# Side-chain substitutions in a minibinder against MEK5

An aspartate on a strand, flanked by other acidic side chains, marks this site on dual specificity mitogen-activated protein kinase kinase 5 (MEK5), isoform 4. The site extends across strands and loops to a neighboring helix.

Target sequence: MLWLALGPFCAMENQVLVIRIKIPNSGAVDWTVHSGPQLLFRDVLDVIGQVLPEATTTAFEYEDEDGDRITVRSDEEMKAMLSYYYSTVMEQQVNGQLIEPLQIFPRGYRRGSRLREY

Starting binder, a helical chain of 82 residues: DDPDIRRLIELRDESERIAADPGLSIREKRLELKRVKRVGLQLKQDAMSKALDPALFEIYLQAALNRLEKNAEITRAVEAQQ

The predicted pose of the binder on its target:
Amino acid sequence: MLWLALGPFCAMENQVLVIRIKIPNSGAVDWTVHSGPQLLFRDVLDVIGQVLPEATTTAFEYEDEDGDRITVRSDEEMKAMLSYYYSTVMEQQVNGQLIEPLQIFPRGYRRGSRLREY
Amino acid sequence: DDPDIRRLIELRDESERIAADPGLSIREKRLELKRVKRVGLQLKQDAMSKALDPALFEIYLQAALNRLEKNAEITRAVEAQQ
Repeated sequence: MLWLALGPFCAMENQVLVIRIKIPNSGAVDWTVHSGPQLLFRDVLDVIGQVLPEATTTAFEYEDEDGDRITVRSDEEMKAMLSYYYSTVMEQQVNGQLIEPLQIFPRGYRRGSRLREY
Repeated sequence: DDPDIRRLIELRDESERIAADPGLSIREKRLELKRVKRVGLQLKQDAMSKALDPALFEIYLQAALNRLEKNAEITRAVEAQQ
């Protein structure tokens, strides 16, 4: 019974998380998150801000199995994203596959551009 | 008065607002309902993992949801008298 409650979060404690930040027309930047305190939504925005200093980032998206982009703009939504991601990590480990980075797509506006989104 | 139950009720209300919003396309509704559903699932799983008695938590959640539906029925009945 207790091990049913230990699903994706238990697997998270034993791994380094790599977040891949996709930048339009510029490829991607990988950020290695070391294990420790739970990652906050603001922490991710801060790192995106370092990668995209000319932009104001207000949210980010991840892509699900249907190709739908799901918005993250709070700690609750980030926790849901991490839970989804780690369910895919467990599946990859069972299949002997390499663990893919968590890919996110920044949302916001570039400095000097009105209403332009990424 | 459980804050997790209160938040789950808020998410159910948000889902109903999204579904009824005439300003959203069918695709926009699908994406927003997906977002809210994933938050709700994670919150419920987290709350049940913390609970001393997860079956009792589920009973309290269902009781809170039933109470809200009953209150909505009463409100509609009162408004229909106007």

All structures and outcomes here are computational predictions, and none has been confirmed by experiment. Each variant makes one substitution in the incumbent, the best design so far, and is compared with it.

## 1. Lys34 to Arg

Changing the binder's Lys34 to Arg is computed to be strongly unfavorable. From the binder's second helix, lysine forms salt bridges with target Asp64, Asp66 and Asp68 and rests against Ile70. With arginine, the binder cannot be placed reliably. The charge is unchanged, so the broad guanidinium group probably fits this cluster less well than lysine's compact ammonium tip.

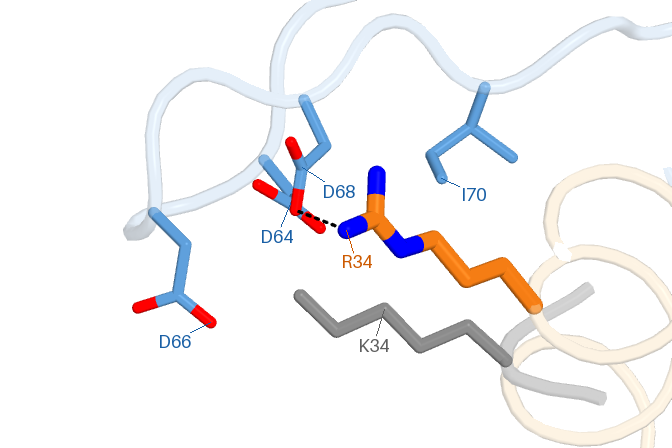
Lys34 to Arg, with the old side chain gray, the new one orange, and target Asp64, Asp66, Asp68 and Ile70 blue. Only one of the repeated predictions is pictured each time, with dashes for its possible hydrogen bonds; the text goes by what most predictions agree on, which may be fewer bonds.

## 2. Arg38 to Tyr

Arg38 to Tyr is computed to be favorable, and this variant becomes the incumbent. Arginine, in the second helix, hydrogen-bonds to target Tyr62 and pairs with Asp64 and Glu65. Tyrosine gives up the salt bridges but lies against target Tyr62, Asp64 and Ile70 and hydrogen-bonds to Asp64. Binder Gln42 and Gln45 also gain contacts with target Ser83. A ring with a polar tip seems to suit this partly hydrophobic, partly acidic patch.

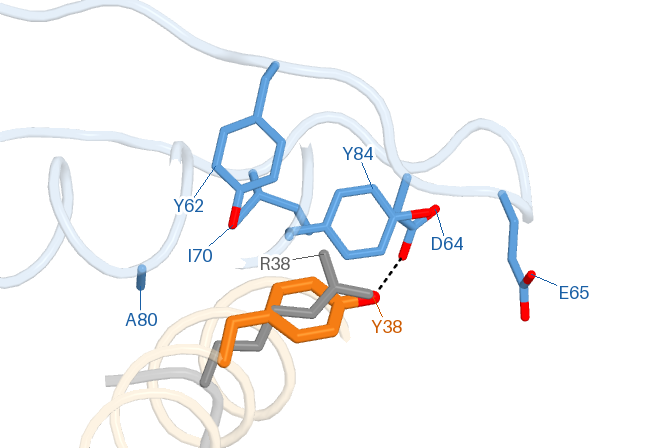
Arg38 to Tyr among target Tyr62, Asp64, Glu65, Ile70, Ala80 and Tyr84.

## 3. Ser49 to Gly

Ser49 to Gly is computed to be neutral, so the incumbent stays. Neither residue makes a lasting target contact from this part of the second helix. Glycine generally destabilizes helices, but no cost shows here.

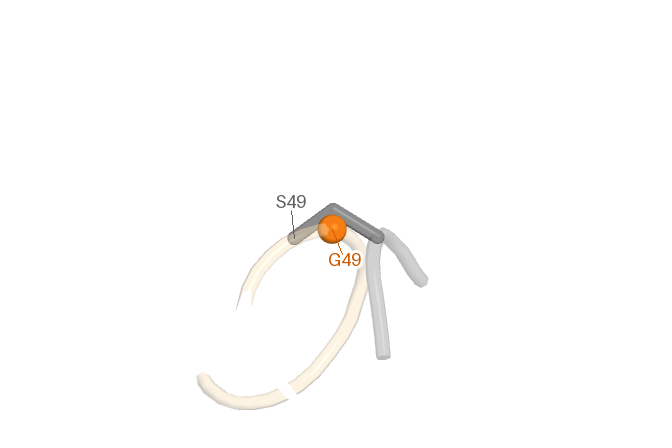
Ser49 to Gly, with no target residue close enough to draw.

## 4. Val39 to Tyr

Replacing Val39 with Tyr is computed to be strongly unfavorable. Valine, in the second helix, nestles against Glu76 and Glu77 of the target helix, whereas tyrosine touches only Glu76. Binder Arg7 loses its salt bridge to target Glu76, and binder Arg35 its packing against target Arg73. The large ring may push the two surfaces apart.

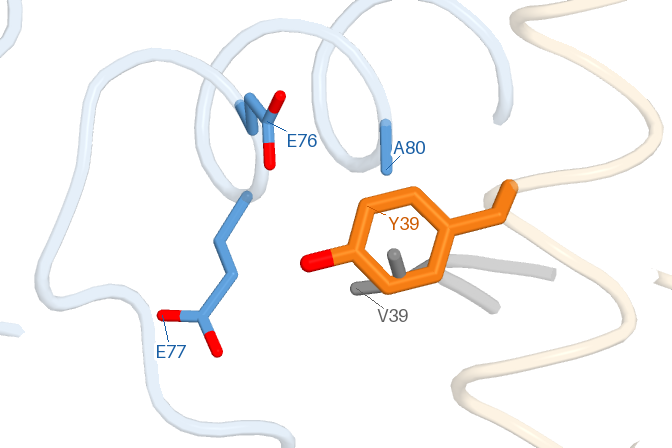
Val39 to Tyr beside target Glu76, Glu77 and Ala80.

## 5. Ile59 to Met

In the binder's third helix, Ile59 to Met is computed to make essentially no difference and is not kept. Both side chains are hydrophobic, and neither steadily engages the target.

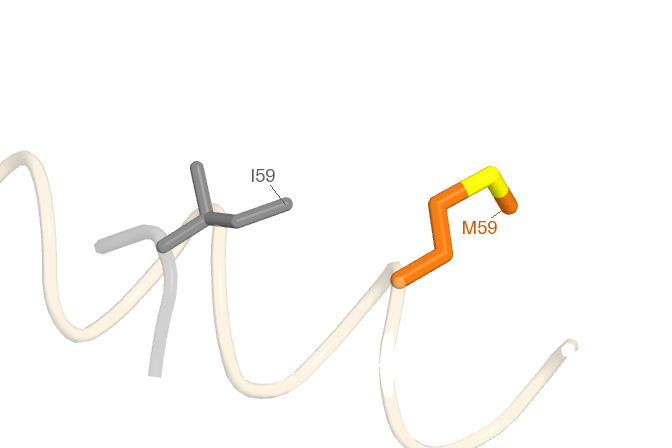
Ile59 to Met, with the old binder laid onto the new pose and no target residue within drawing range.

## 6. Gln42 to Leu

The substitution Gln42 to Leu is computed to be unfavorable. From the second helix, glutamine lies along target Lys79, Ala80 and Ser83. Leucine no longer reaches Ser83, and binder Arg35 stops leaning on target Arg73. A longer, polar side chain plausibly makes a better neighbor for the serine hydroxyl.

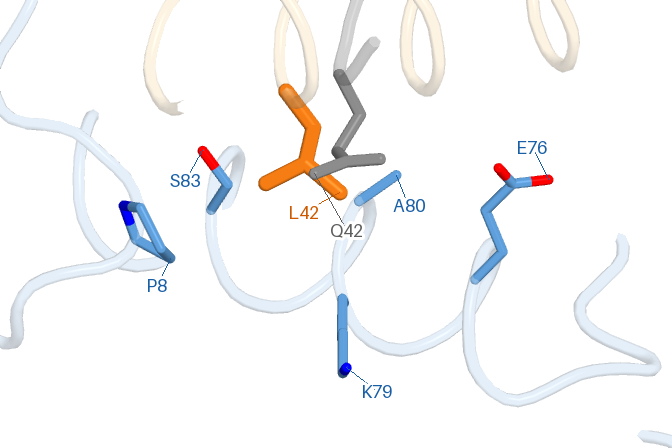
Gln42 to Leu near target Pro8, Glu76, Lys79, Ala80 and Ser83.

## 7. Lys34 to Arg, with Tyr38 present

On the incumbent carrying Tyr38, Lys34 to Arg is again computed to be strongly unfavorable. Lysine's bridges to target Asp64, Asp66 and Asp68 give way to an uncertain arrangement of the chains. The preference for lysine thus holds with either arginine or tyrosine one helical turn away.

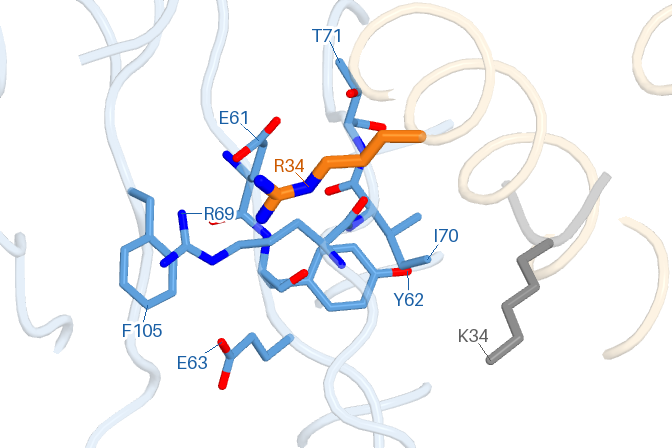
Lys34 to Arg, laid onto the earlier design's pose, with target residues including Tyr62, Glu63, Arg69 and Ile70.

## 8. Val39 to Lys

Val39 to Lys is computed to be unfavorable. Lysine keeps valine's contacts with target Glu76 and Glu77 and adds a salt bridge to Glu77. However, target Arg73 loses both its salt bridge with binder Glu32 and its packing with binder Arg35. The new charge pair apparently does not repay the disturbance caused by a longer side chain.

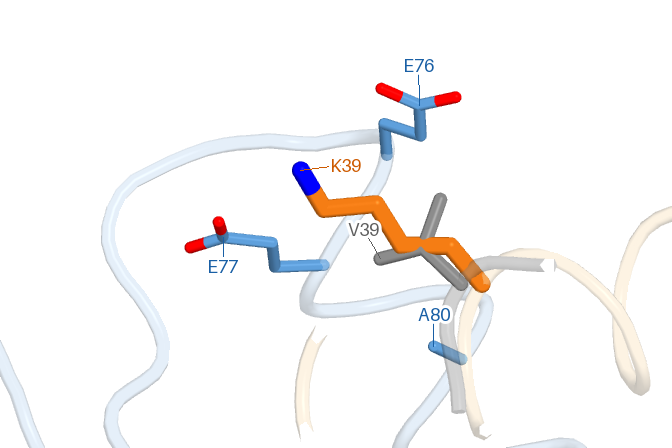
Val39 to Lys beside target Glu76, Glu77 and Ala80.

## 9. Tyr38 to Ile

Exchanging Tyr38 for Ile is computed to be highly unfavorable. Tyrosine spans target Tyr62, Asp64 and Ile70, while the isoleucine variant has no dependable placement. A short, branched side chain probably cannot cover the same surface, and it has no hydroxyl to offer Asp64.

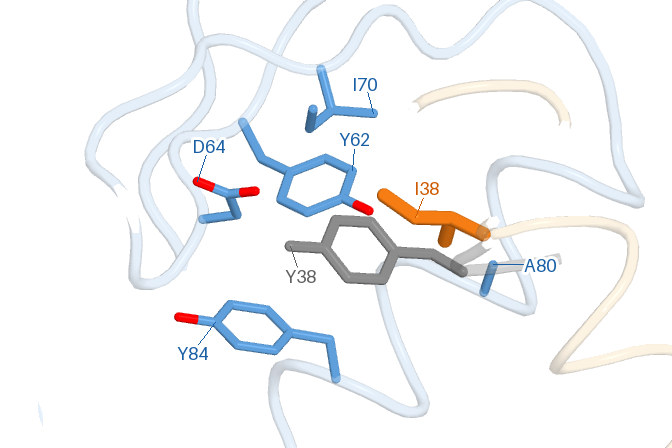
Tyr38 to Ile among target Tyr62, Asp64, Ile70, Ala80 and Tyr84.

## 10. Lys34 to Asn

For Lys34 to Asn, the outcome is computed to be strongly unfavorable. The modelled complex is too uncertain for new contacts to be read. Asparagine is short and neutral, so it cannot reproduce lysine's salt bridges to the target aspartates, which is the likely cause.

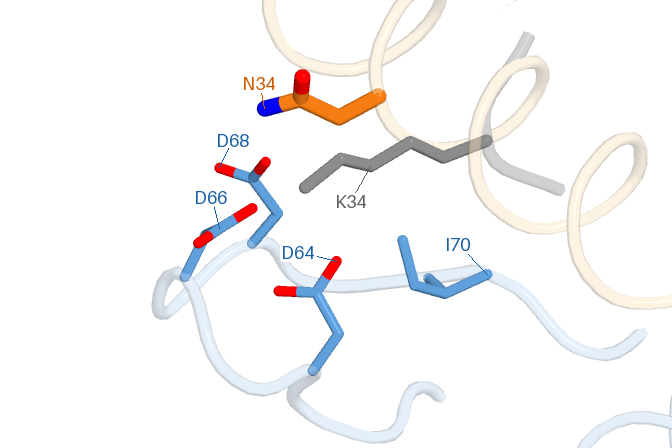
Lys34 to Asn, laid onto the earlier design's pose, with target Asp64, Asp66, Asp68 and Ile70.

## 11. Tyr38 to Leu

Tyr38 to Leu is computed to be unfavorable, though less severely than isoleucine. Leucine still touches target Tyr62 and Ile70 but loses the packing and hydrogen bond with Asp64. Binder Glu32 and Arg35 also lose contacts with target Arg73. Hydrophobic contact seems to supply only part of what tyrosine offers.

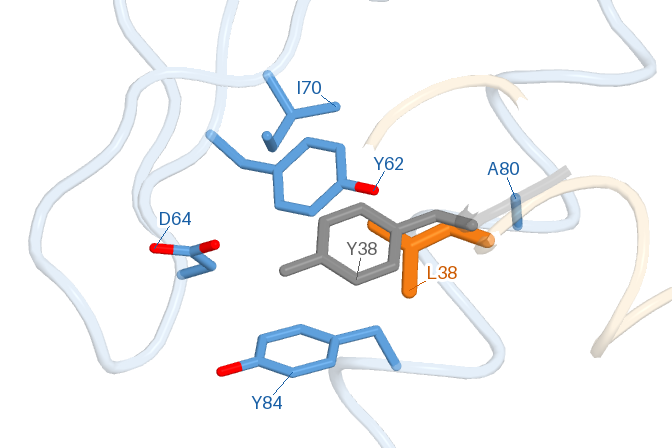
Tyr38 to Leu among target Tyr62, Asp64, Ile70, Ala80 and Tyr84.

## 12. Val39 to Glu

Changing Val39 to Glu is computed to be strongly unfavorable. Valine sits against target Glu76 and Glu77, and with glutamate the binder finds no convincing position. Charge repulsion probably adds to the cost of extra length, which would explain why glutamate fares worse than lysine.

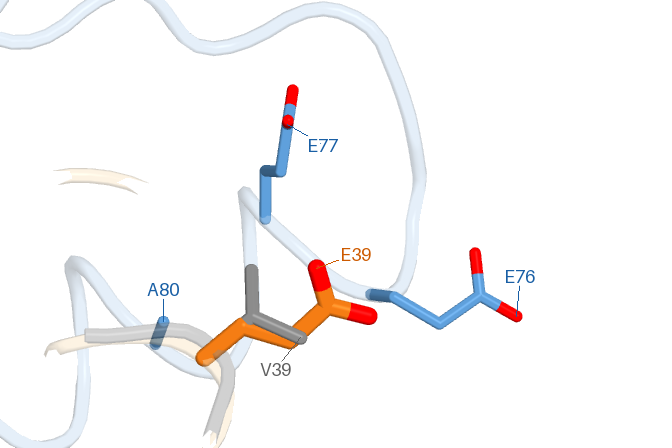
Val39 to Glu beside target Glu76, Glu77 and Ala80.

## 13. Asp1 to Met

At the binder's N-terminus, Asp1 to Met is computed to be favorable and is carried forward. Neither residue holds a target contact from this loop. Binder Lys34 gains packing against target Asp64, but the contacts do not show how the substitution would bring that about.

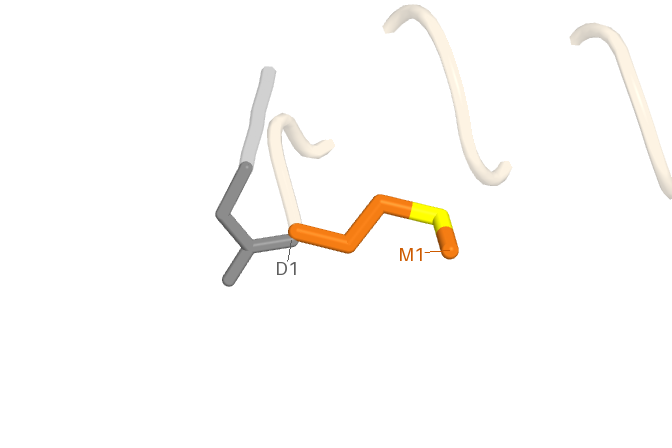
Asp1 to Met, with no target residue near enough to show.

## 14. Arg7 to His

Arg7 to His, in the binder's first helix, is computed to be unfavorable. Arginine's salt bridge with target Glu76 becomes a hydrogen bond and a packing contact, and binder Lys34 loses its packing against target Asp64. Histidine is mostly uncharged at neutral pH, so it probably complements the glutamate less well.

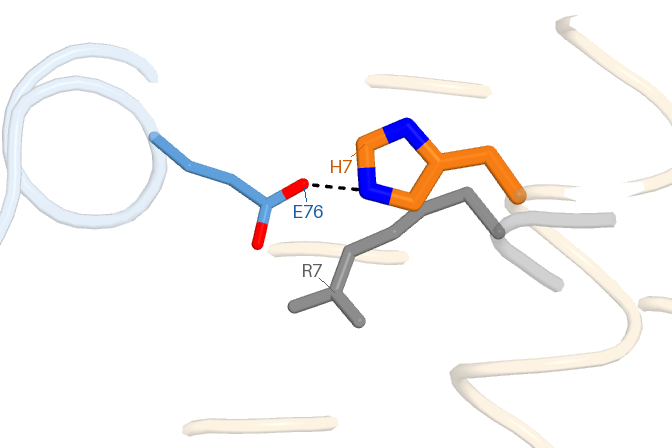
Arg7 to His beside target Glu76, with the old binder laid onto the new pose.

## 15. Glu32 to Ile

Replacing Glu32 with Ile in the second helix is computed to be unfavorable. In this incumbent, glutamate only grazes target Arg73. Isoleucine instead meets target Tyr118, while binder Lys34 loses its packing against target Asp64. Removing a negative charge near Arg73 may matter, although so faint a contact leaves that explanation tentative.

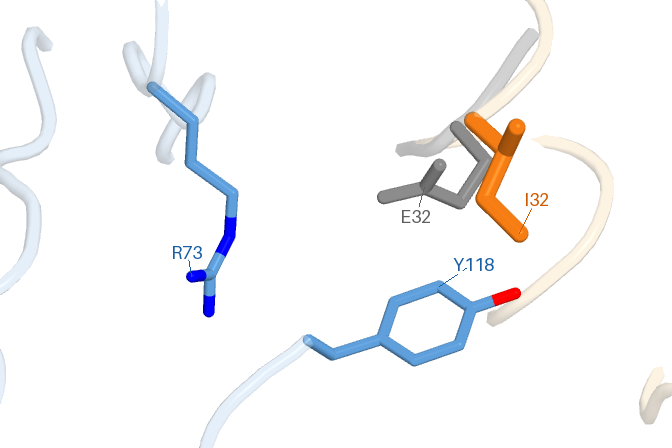
Glu32 to Ile with target Arg73 and Tyr118.

## 16. Lys34 to His

Lys34 to His is computed to be highly unfavorable. Lysine bridges target Asp64, Asp66 and Asp68, whereas histidine yields no trustworthy model of the complex. Its ring likely lacks both the reach and the steady positive charge that the cluster calls for.

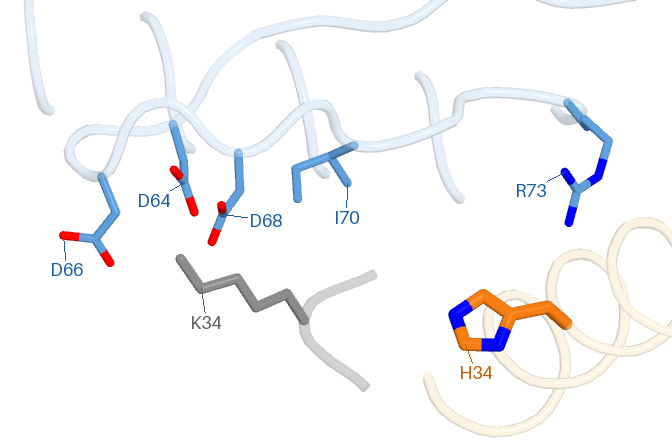
Lys34 to His, laid onto the earlier design's pose, with target Asp64, Asp66, Asp68, Ile70 and Arg73.

## 17. Arg67 to Phe

Arg67 to Phe is computed to be strongly favorable, giving a new incumbent. Neither side chain at this third-helix position consistently touches the target, so the contacts do not explain the gain. An effect on the binder's own fold is possible but unestablished.

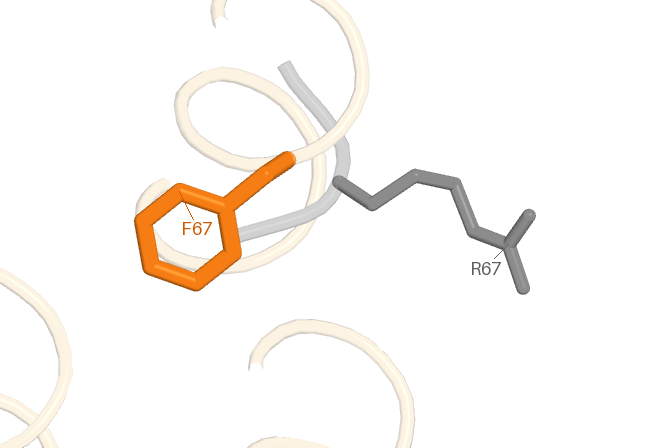
Arg67 to Phe, with the old binder laid onto the new pose and no target residue close enough to draw.

## 18. Lys34 to Phe

Changing Lys34 to Phe is computed to be strongly unfavorable. Lysine pairs with the target aspartates and lies against Asp68 and Ile70, but with phenylalanine the binder's placement is unresolved. A bulky nonpolar ring would presumably crowd the carboxylates without balancing their charge.

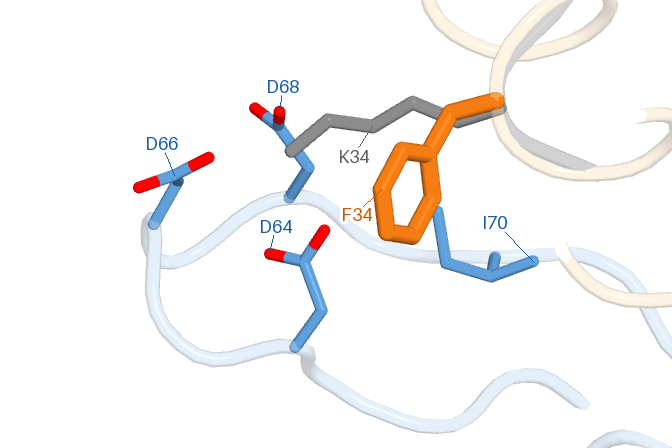
Lys34 to Phe, laid onto the earlier design's pose, with target Asp64, Asp66, Asp68 and Ile70.

## What the predictions favor

The best design carries Arg38 to Tyr, Asp1 to Met and Arg67 to Phe. It is computed to be far more favorable than the start, and its interface is predicted with confidence.

Final sequence: MDPDIRRLIELRDESERIAADPGLSIREKRLELKRVKYVGLQLKQDAMSKALDPALFEIYLQAALNFLEKNAEITRAVEAQQ

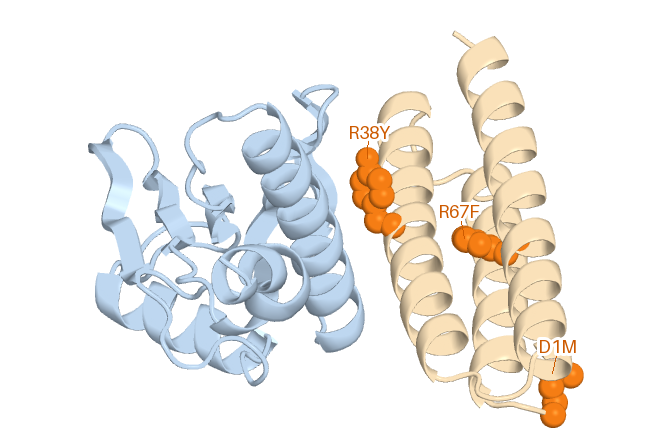
The whole final complex, with the target pale blue, the binder pale orange, and side chains that differ from the start as orange spheres.

The binder's second helix carries most of the modelled interface. The predictions most consistently favor lysine at position 34, facing target Asp64, Asp66 and Asp68; Arg, Asn, His and Phe all fare much worse. At position 38 they favor tyrosine over Arg, Leu and especially Ile. In the final design it hydrogen-bonds to target Asp64 and lies against Ile70 and Tyr84.

Against the target helix, the predictions favor a compact valine at binder position 39, glutamine over leucine at 42, and arginine over histidine at 7. Glutamate is preferred to isoleucine at binder position 32, near target Arg73. Binder Arg30 and Leu31 meet target Asp68, binder Arg35 pairs with target Glu77, and binder Gln45 hydrogen-bonds to target Ser83, though no variant tests these positions. Away from the interface, binder Met1 and Phe67 are favored for reasons the contacts leave open.

The changes to avoid, on these predictions, are replacing the lysine in the aspartate cluster, trading the tyrosine for an aliphatic side chain, and putting a larger residue, above all an aromatic or acidic one, at binder position 39.